Design review of a minibinder against a Rap1a immunity protein

The target was a Rap1a immunity protein domain-containing protein from Gammaproteobacteria.

Target sequence: MIKAVTLWGALLLSLSAQNAYSADKNGRYWIYGVGRQVCETYLEARNNGGFSEISYKNWISGYLTASNRSSGDTYNLLGDTDFQGALSWIDMYCRKNPKNTIYMAMANLNAVYYPNRKKLK

Starting binder sequence: KILPIALPWTDDDESPEGKILKAIVAALKKLGDEEAFKKDGFYAVIKVTAKNVDDIIAILSKYDDYEPQVDKLKKNRAALDN

Here is the predicted structure of the unmutated complex.
Amino acid sequence: MIKAVTLWGALLLSLSAQNAYSADKNGRYWIYGVGRQVCETYLEARNNGGFSEISYKNWISGYLTASNRSSGDTYNLLGDTDFQGALSWIDMYCRKNPKNTIYMAMANLNAVYYPNRKKLK
Amino acid sequence: KILPIALPWTDDDESPEGKILKAIVAALKKLGDEEAFKKDGFYAVIKVTAKNVDDIIAILSKYDDYEPQVDKLKKNRAALDN
Repeated sequence: MIKAVTLWGALLLSLSAQNAYSADKNGRYWIYGVGRQVCETYLEARNNGGFSEISYKNWISGYLTASNRSSGDTYNLLGDTDFQGALSWIDMYCRKNPKNTIYMAMANLNAVYYPNRKKLK
Repeated sequence: KILPIALPWTDDDESPEGKILKAIVAALKKLGDEEAFKKDGFYAVIKVTAKNVDDIIAILSKYDDYEPQVDKLKKNRAALDN
């Protein structure tokens, strides 16, 4: 009785701890690269093209790759849309929210697409 | 009829996103509909039904970032009543 209660108590605490953590204990995390830039700067890069635009596209594609790998039952978060469709969505988001950051745009894009993701190859 | 939507998950209760998540949970508790809300990895997933849709729309409409989710709910509002 006493040993069995202790084992079950430890198991329940372990399961709770595993389910509680993303980022730090306060839900915060560091953002590398152009993900910290505001949408206004992204839109300028999209308009200008070249190396600046490529930097954002690479960062965005890396974010999507990480989302696919780390989200449950996800082969392709974008579902039936493609990378250009994702960029168009981000462009629209950024026109409405020029002071928000690109990482905020990506978090919202991922949430909008998640229910309609492609789950299997 | 169930229509799933997702929002970015956060544990940052001070953020606008965190405040929205807390408001949703509170509204669902008041409706006796806590099972409609769950954390799914990086997402808060809400199973929207005729029972909760108007409260969810009202809460999400306070934050411009969630306009796509609000639009989806509004477009499907009548279908939830069937």

All structures and effects described here were predicted by a structural model and, although plausible, remain unverified by experiment.

Following D40M, in the binder's second strand, the complex showed weaker predicted binding than the starting design. Asp40 had hydrogen-bonded to the target's Tyr114 and rested against it. With methionine the binder could not be placed reliably, perhaps because a thioether is a poor substitute for a hydrogen-bonding carboxylate.

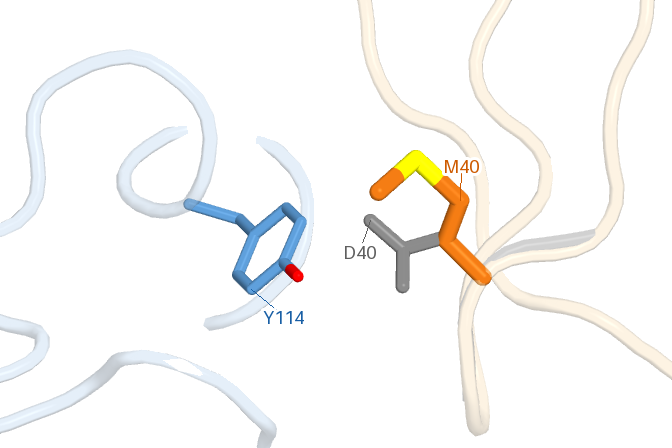
D40M overlaid on the earlier pose, with the old side chain gray, the new one orange and the target's Tyr114 blue. Throughout, dashed lines are the polar contacts of just the one model drawn; the discussion ignores those that don't recur across predictions.

Carrying D65E, in a binder loop, the modelled complex appeared far more stable than the starting design. Asp65 had hydrogen-bonded to the target's Tyr93 and Asn100. Glu65 gave up those bonds but still lay against Tyr93, and its backbone bonded to the target's Asn97 and Asn108. Nearby, binder Tyr66 met target Asn108, and binder Gln69 replaced Pro68 against target Val112. The extra methylene seemed to let the whole segment settle differently. This candidate became the current lead.

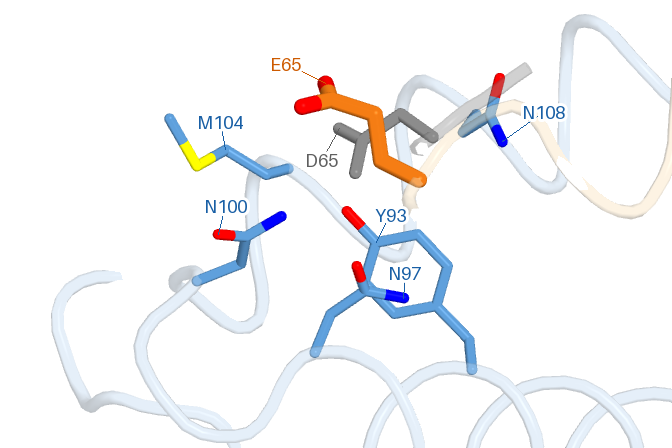
D65E among target residues Tyr93, Asn97, Asn100, Met104 and Asn108.

For Y43E, in the third strand, predicted affinity was far lower than for the current lead. Binder Tyr43 had hydrogen-bonded to the target's Ser71 and covered its Asn110, Ala111 and Tyr114. Glutamate left no dependable binding arrangement, probably because it put a charge where a broad ring had fitted.

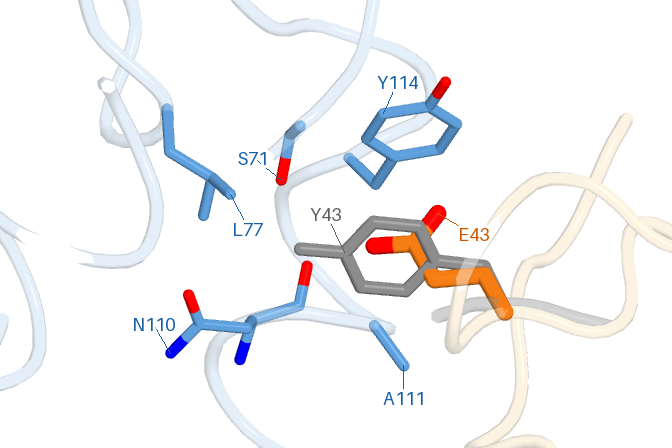
Y43E overlaid on the earlier pose, with target Ser71, Leu77, Asn110, Ala111 and Tyr114.

Relative to the current lead, D11E made the predicted interaction much weaker. The binder's loop residue Asp11 had only grazed the target's Asn26 and Gly27, whereas Glu11 pressed against Gly27. The charge was unchanged, and the contacts did not explain so large a loss.

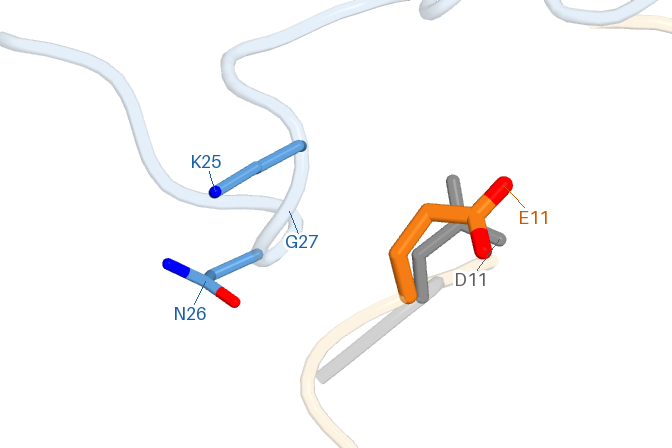
D11E beside target Lys25, Asn26 and Gly27.

Calculations indicated that A6E, in the first strand, strongly disfavored complex formation. Binder Ala6 had nestled against the target's Ala111 and Pro115, and the candidate had no well-defined position on the target. That nonpolar spot presumably could not accommodate a longer, charged side chain.

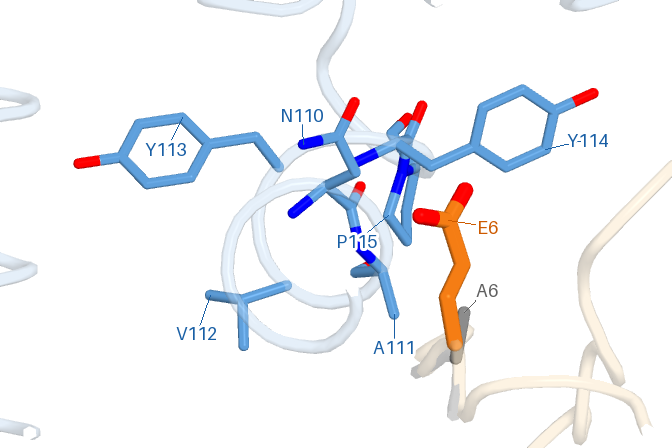
A6E overlaid on the earlier pose, with target residues Asn110 through Pro115.

The D64T candidate showed improved predicted binding. In the binder's loop, Asp64 had scarcely reached the target's Lys96 and Asn97, while Thr64 formed a hydrogen bond to Asn97. A small, neutral polar residue apparently suited that amide better. The substitution joined D65E in the current lead.

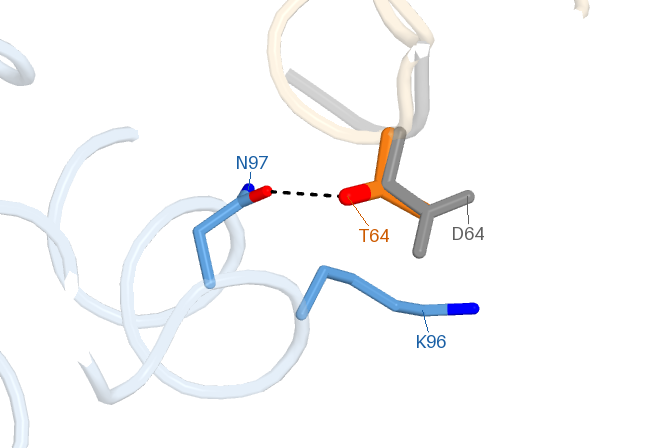
D64T beside target Lys96 and Asn97.

Following E65L, the complex showed severely impaired binding in the model. Binder Leu65 touched the target's Tyr93, Met104 and Asn108 and made backbone hydrogen bonds to Tyr93 and Asn108, but the backbone bond to Asn97 disappeared. Added hydrophobic contact seemingly could not replace the loop arrangement that glutamate supported.

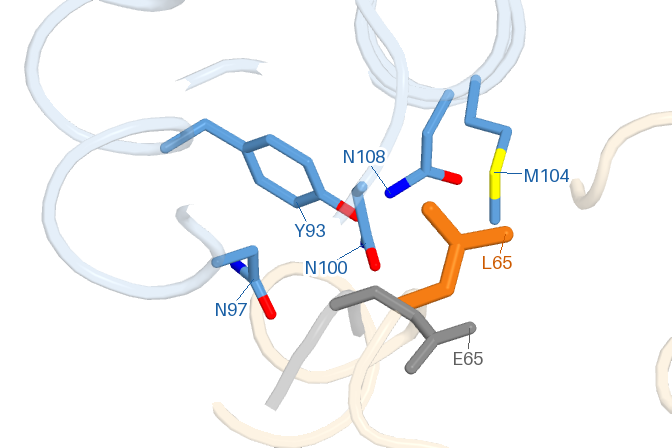
E65L among target Tyr93, Asn97, Asn100, Met104 and Asn108.

Carrying V45Y, in the third strand, the complex was predicted to be far less stable than the current lead. Binder Val45 had leaned on the target's Tyr114. With tyrosine no convincing placement emerged, which suggested that the large ring spoiled a close fit.

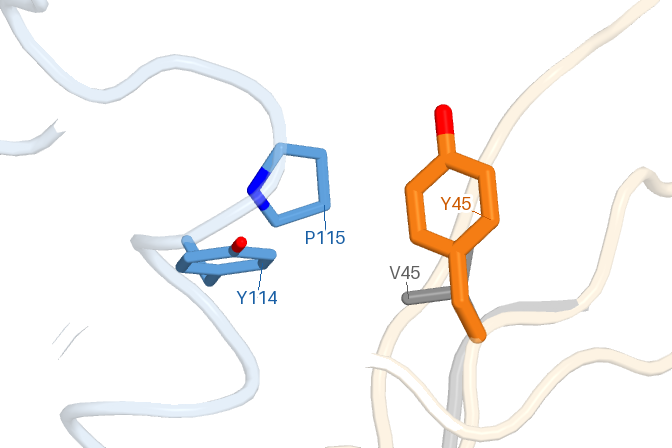
V45Y overlaid on the earlier pose, with target Tyr114 and Pro115.

For E65I, computed affinity was lower than for the current lead. Binder Ile65 kept the backbone bond to the target's Asn108 but lost the one to Asn97 and the packing against Tyr93. Binder Tyr66 also parted from target Asn108. As with leucine, a hydrophobic side chain appeared to shift the loop.

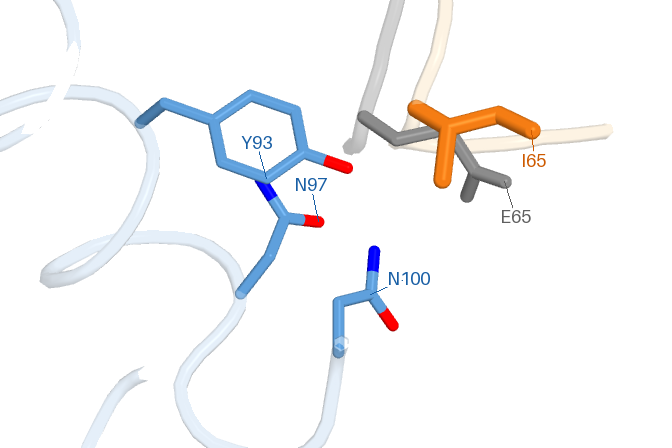
E65I beside target Tyr93, Asn97 and Asn100.

Relative to the current lead, L7P made the modelled interaction far weaker. Leu7, in the binder's first strand, had only brushed the target's Ala111, yet proline left the binding mode uncertain. Proline restricts the backbone and lacks an amide hydrogen, so it may have distorted the strand that presented binder Ala6 and Pro8.

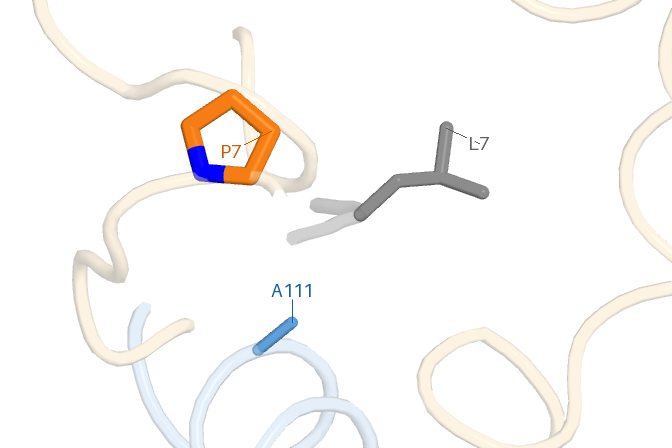
L7P overlaid on the earlier pose, with target Ala111.

Calculations indicated that D40G weighed heavily against complex formation. Glycine removed the binder side chain that had engaged the target's Tyr114, and no trustworthy complex resulted. The missing carboxylate was a likely cause, possibly compounded by a more flexible strand.

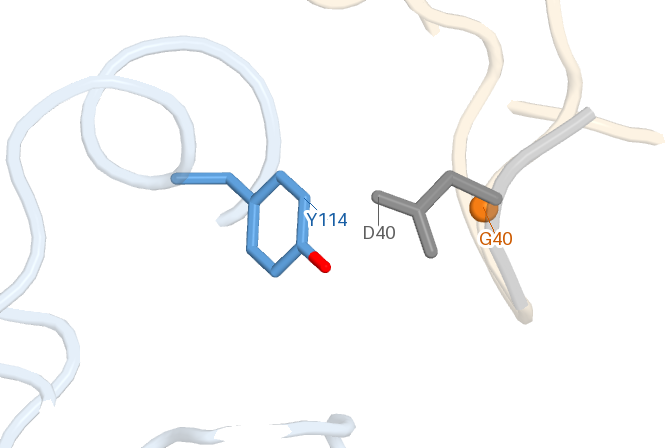
D40G overlaid on the earlier pose, with target Tyr114.

The V45A candidate showed greatly reduced predicted binding. Alanine trimmed away the binder methyl groups next to the target's Tyr114, and the model could not settle on a placement. Together with the tyrosine result, this implied a need for something close to valine's size and shape.

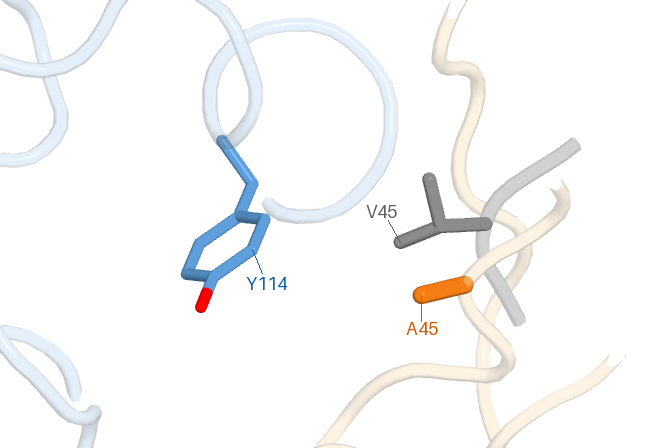
V45A beside target Tyr114.

Following L7Y, predicted binding was sharply impaired. Binder Tyr7 remained as marginal to the target's Ala111 as leucine had been, but binder Pro4 lost contact with target Pro115, and binder Pro8 with target Asn108. Position 7 therefore seemed to matter through how it positioned the rest of its strand.

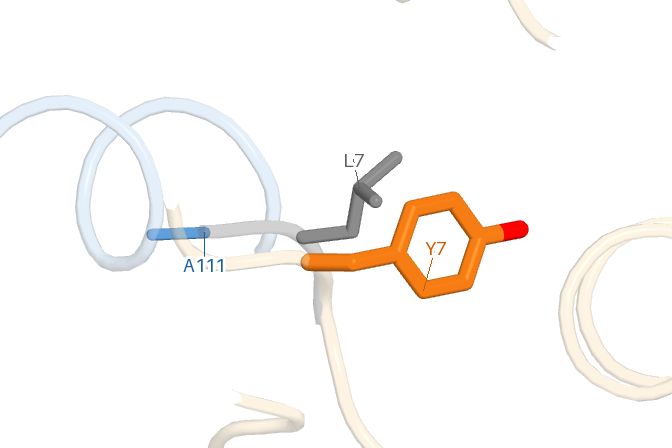
L7Y beside target Ala111.

Carrying D12L, the modelled complex appeared much less stable than the current lead. The binder's loop residue Asp12 had formed a salt bridge with the target's Arg28. Leu12 merely rested on target Gly27, probably a poor exchange for pairing opposite charges.

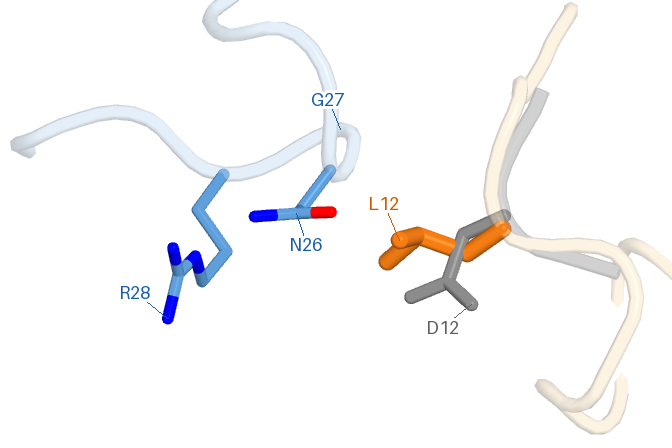
D12L beside target Asn26, Gly27 and Arg28.

For Q69L, in the third helix, expected affinity fell far below that of the current lead. Binder Gln69 had hydrogen-bonded to the target's Asn108 while touching its Val112. Leucine has no side-chain amide to make that bond, which may explain why the candidate could not be positioned with any certainty.

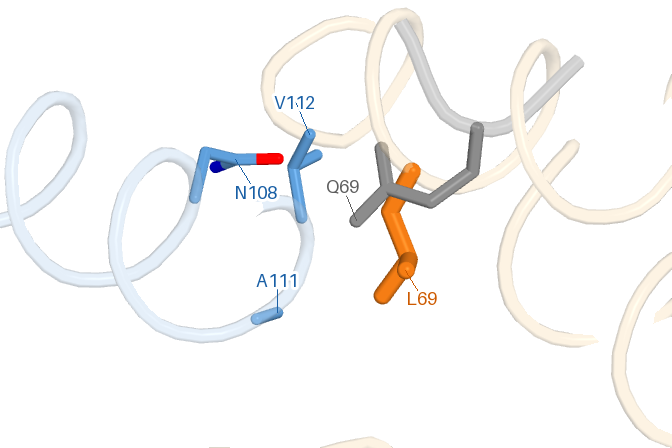
Q69L beside target Asn108, Ala111 and Val112.

Relative to the current lead, D40P made the computed interaction much weaker. Once again, removing the binder carboxylate facing the target's Tyr114 left no reliable arrangement of the two chains. Proline may also have strained the second strand.

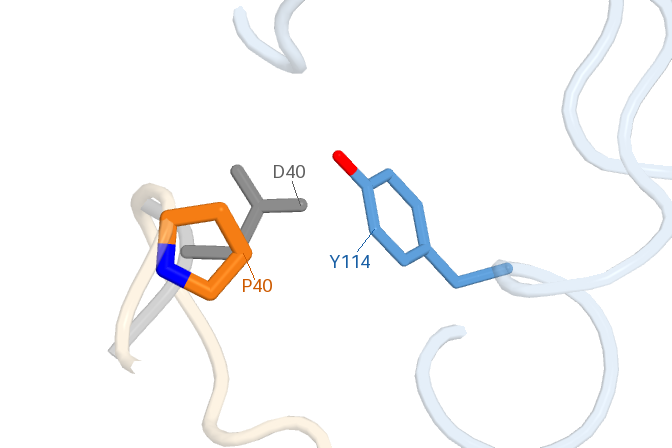
D40P overlaid on the earlier pose, with target Tyr114.

Calculations indicated that D40E favored complex formation. Binder Glu40 preserved both the hydrogen bond and the packing with the target's Tyr114. The contacts alone did not explain the gain, although a longer reach may have eased the bond's geometry. It was the only substitution tried here that retained the carboxylate, and it was carried into the current lead.

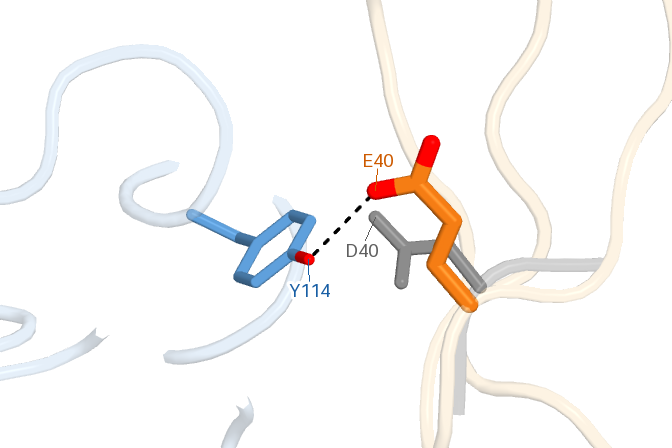
D40E beside target Tyr114.

The Y66S candidate showed much poorer predicted binding. The binder's loop residue Tyr66 had lain against the target's Asn108, whereas serine made no lasting contact. Binder Glu65 also lost its backbone bonds to target Asn97 and Asn108, and binder Gln69 lost its bond to Asn108. The ring probably braced this whole network.

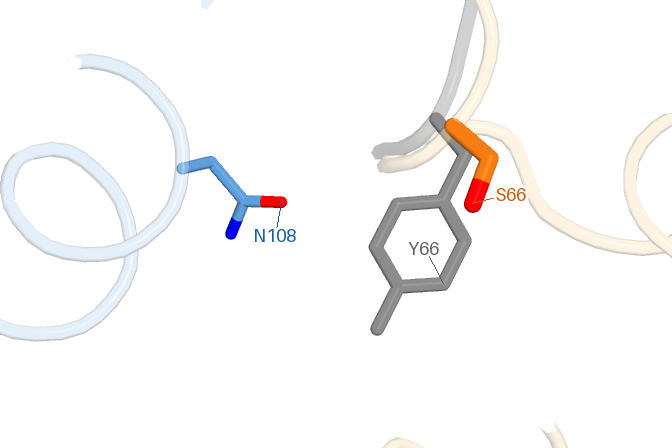
Y66S beside target Asn108.

The best design overall combined D40E, D64T and D65E. It was predicted to bind far better than the starting design, and its interface was modelled with confidence.

Final binder sequence: KILPIALPWTDDDESPEGKILKAIVAALKKLGDEEAFKKEGFYAVIKVTAKNVDDIIAILSKYTEYEPQVDKLKKNRAALDN

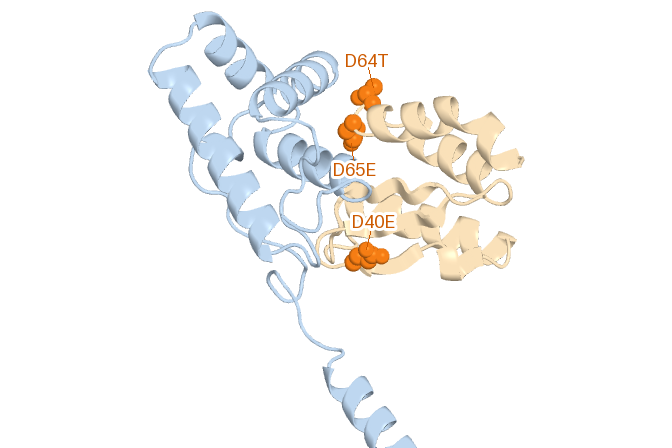
The final complex, with the target pale blue, the binder pale orange and the side chains changed by D40E, D64T and D65E as orange spheres.

Taken together, the predictions favored a binder that surrounded the target's Tyr114 with a carboxylate at position 40, preferably glutamate, a tyrosine at 43 and a valine at 45. Against the target's Ala111, they favored a small alanine at binder position 6, with leucine retained at 7 despite its slight direct contact. In the adjoining loop, aspartate was preferred at both 11 and 12, the latter pairing with the target's Arg28.

Around the target's Asn97 and Asn108, the predictions favored a hydrogen-bond network built from binder Thr64, the backbone of Glu65 and Gln69, apparently supported by the ring of Tyr66. They argued against hydrophobic replacements at binder positions 12, 40, 65 and 69, negative charge at 6 or 43, a much larger or smaller residue at 45, loss of the ring at 66, and new prolines or glycine at the strand positions tested. Every predicted gain came from a modest exchange of one polar side chain for another, although D11E showed that even such a change could be costly.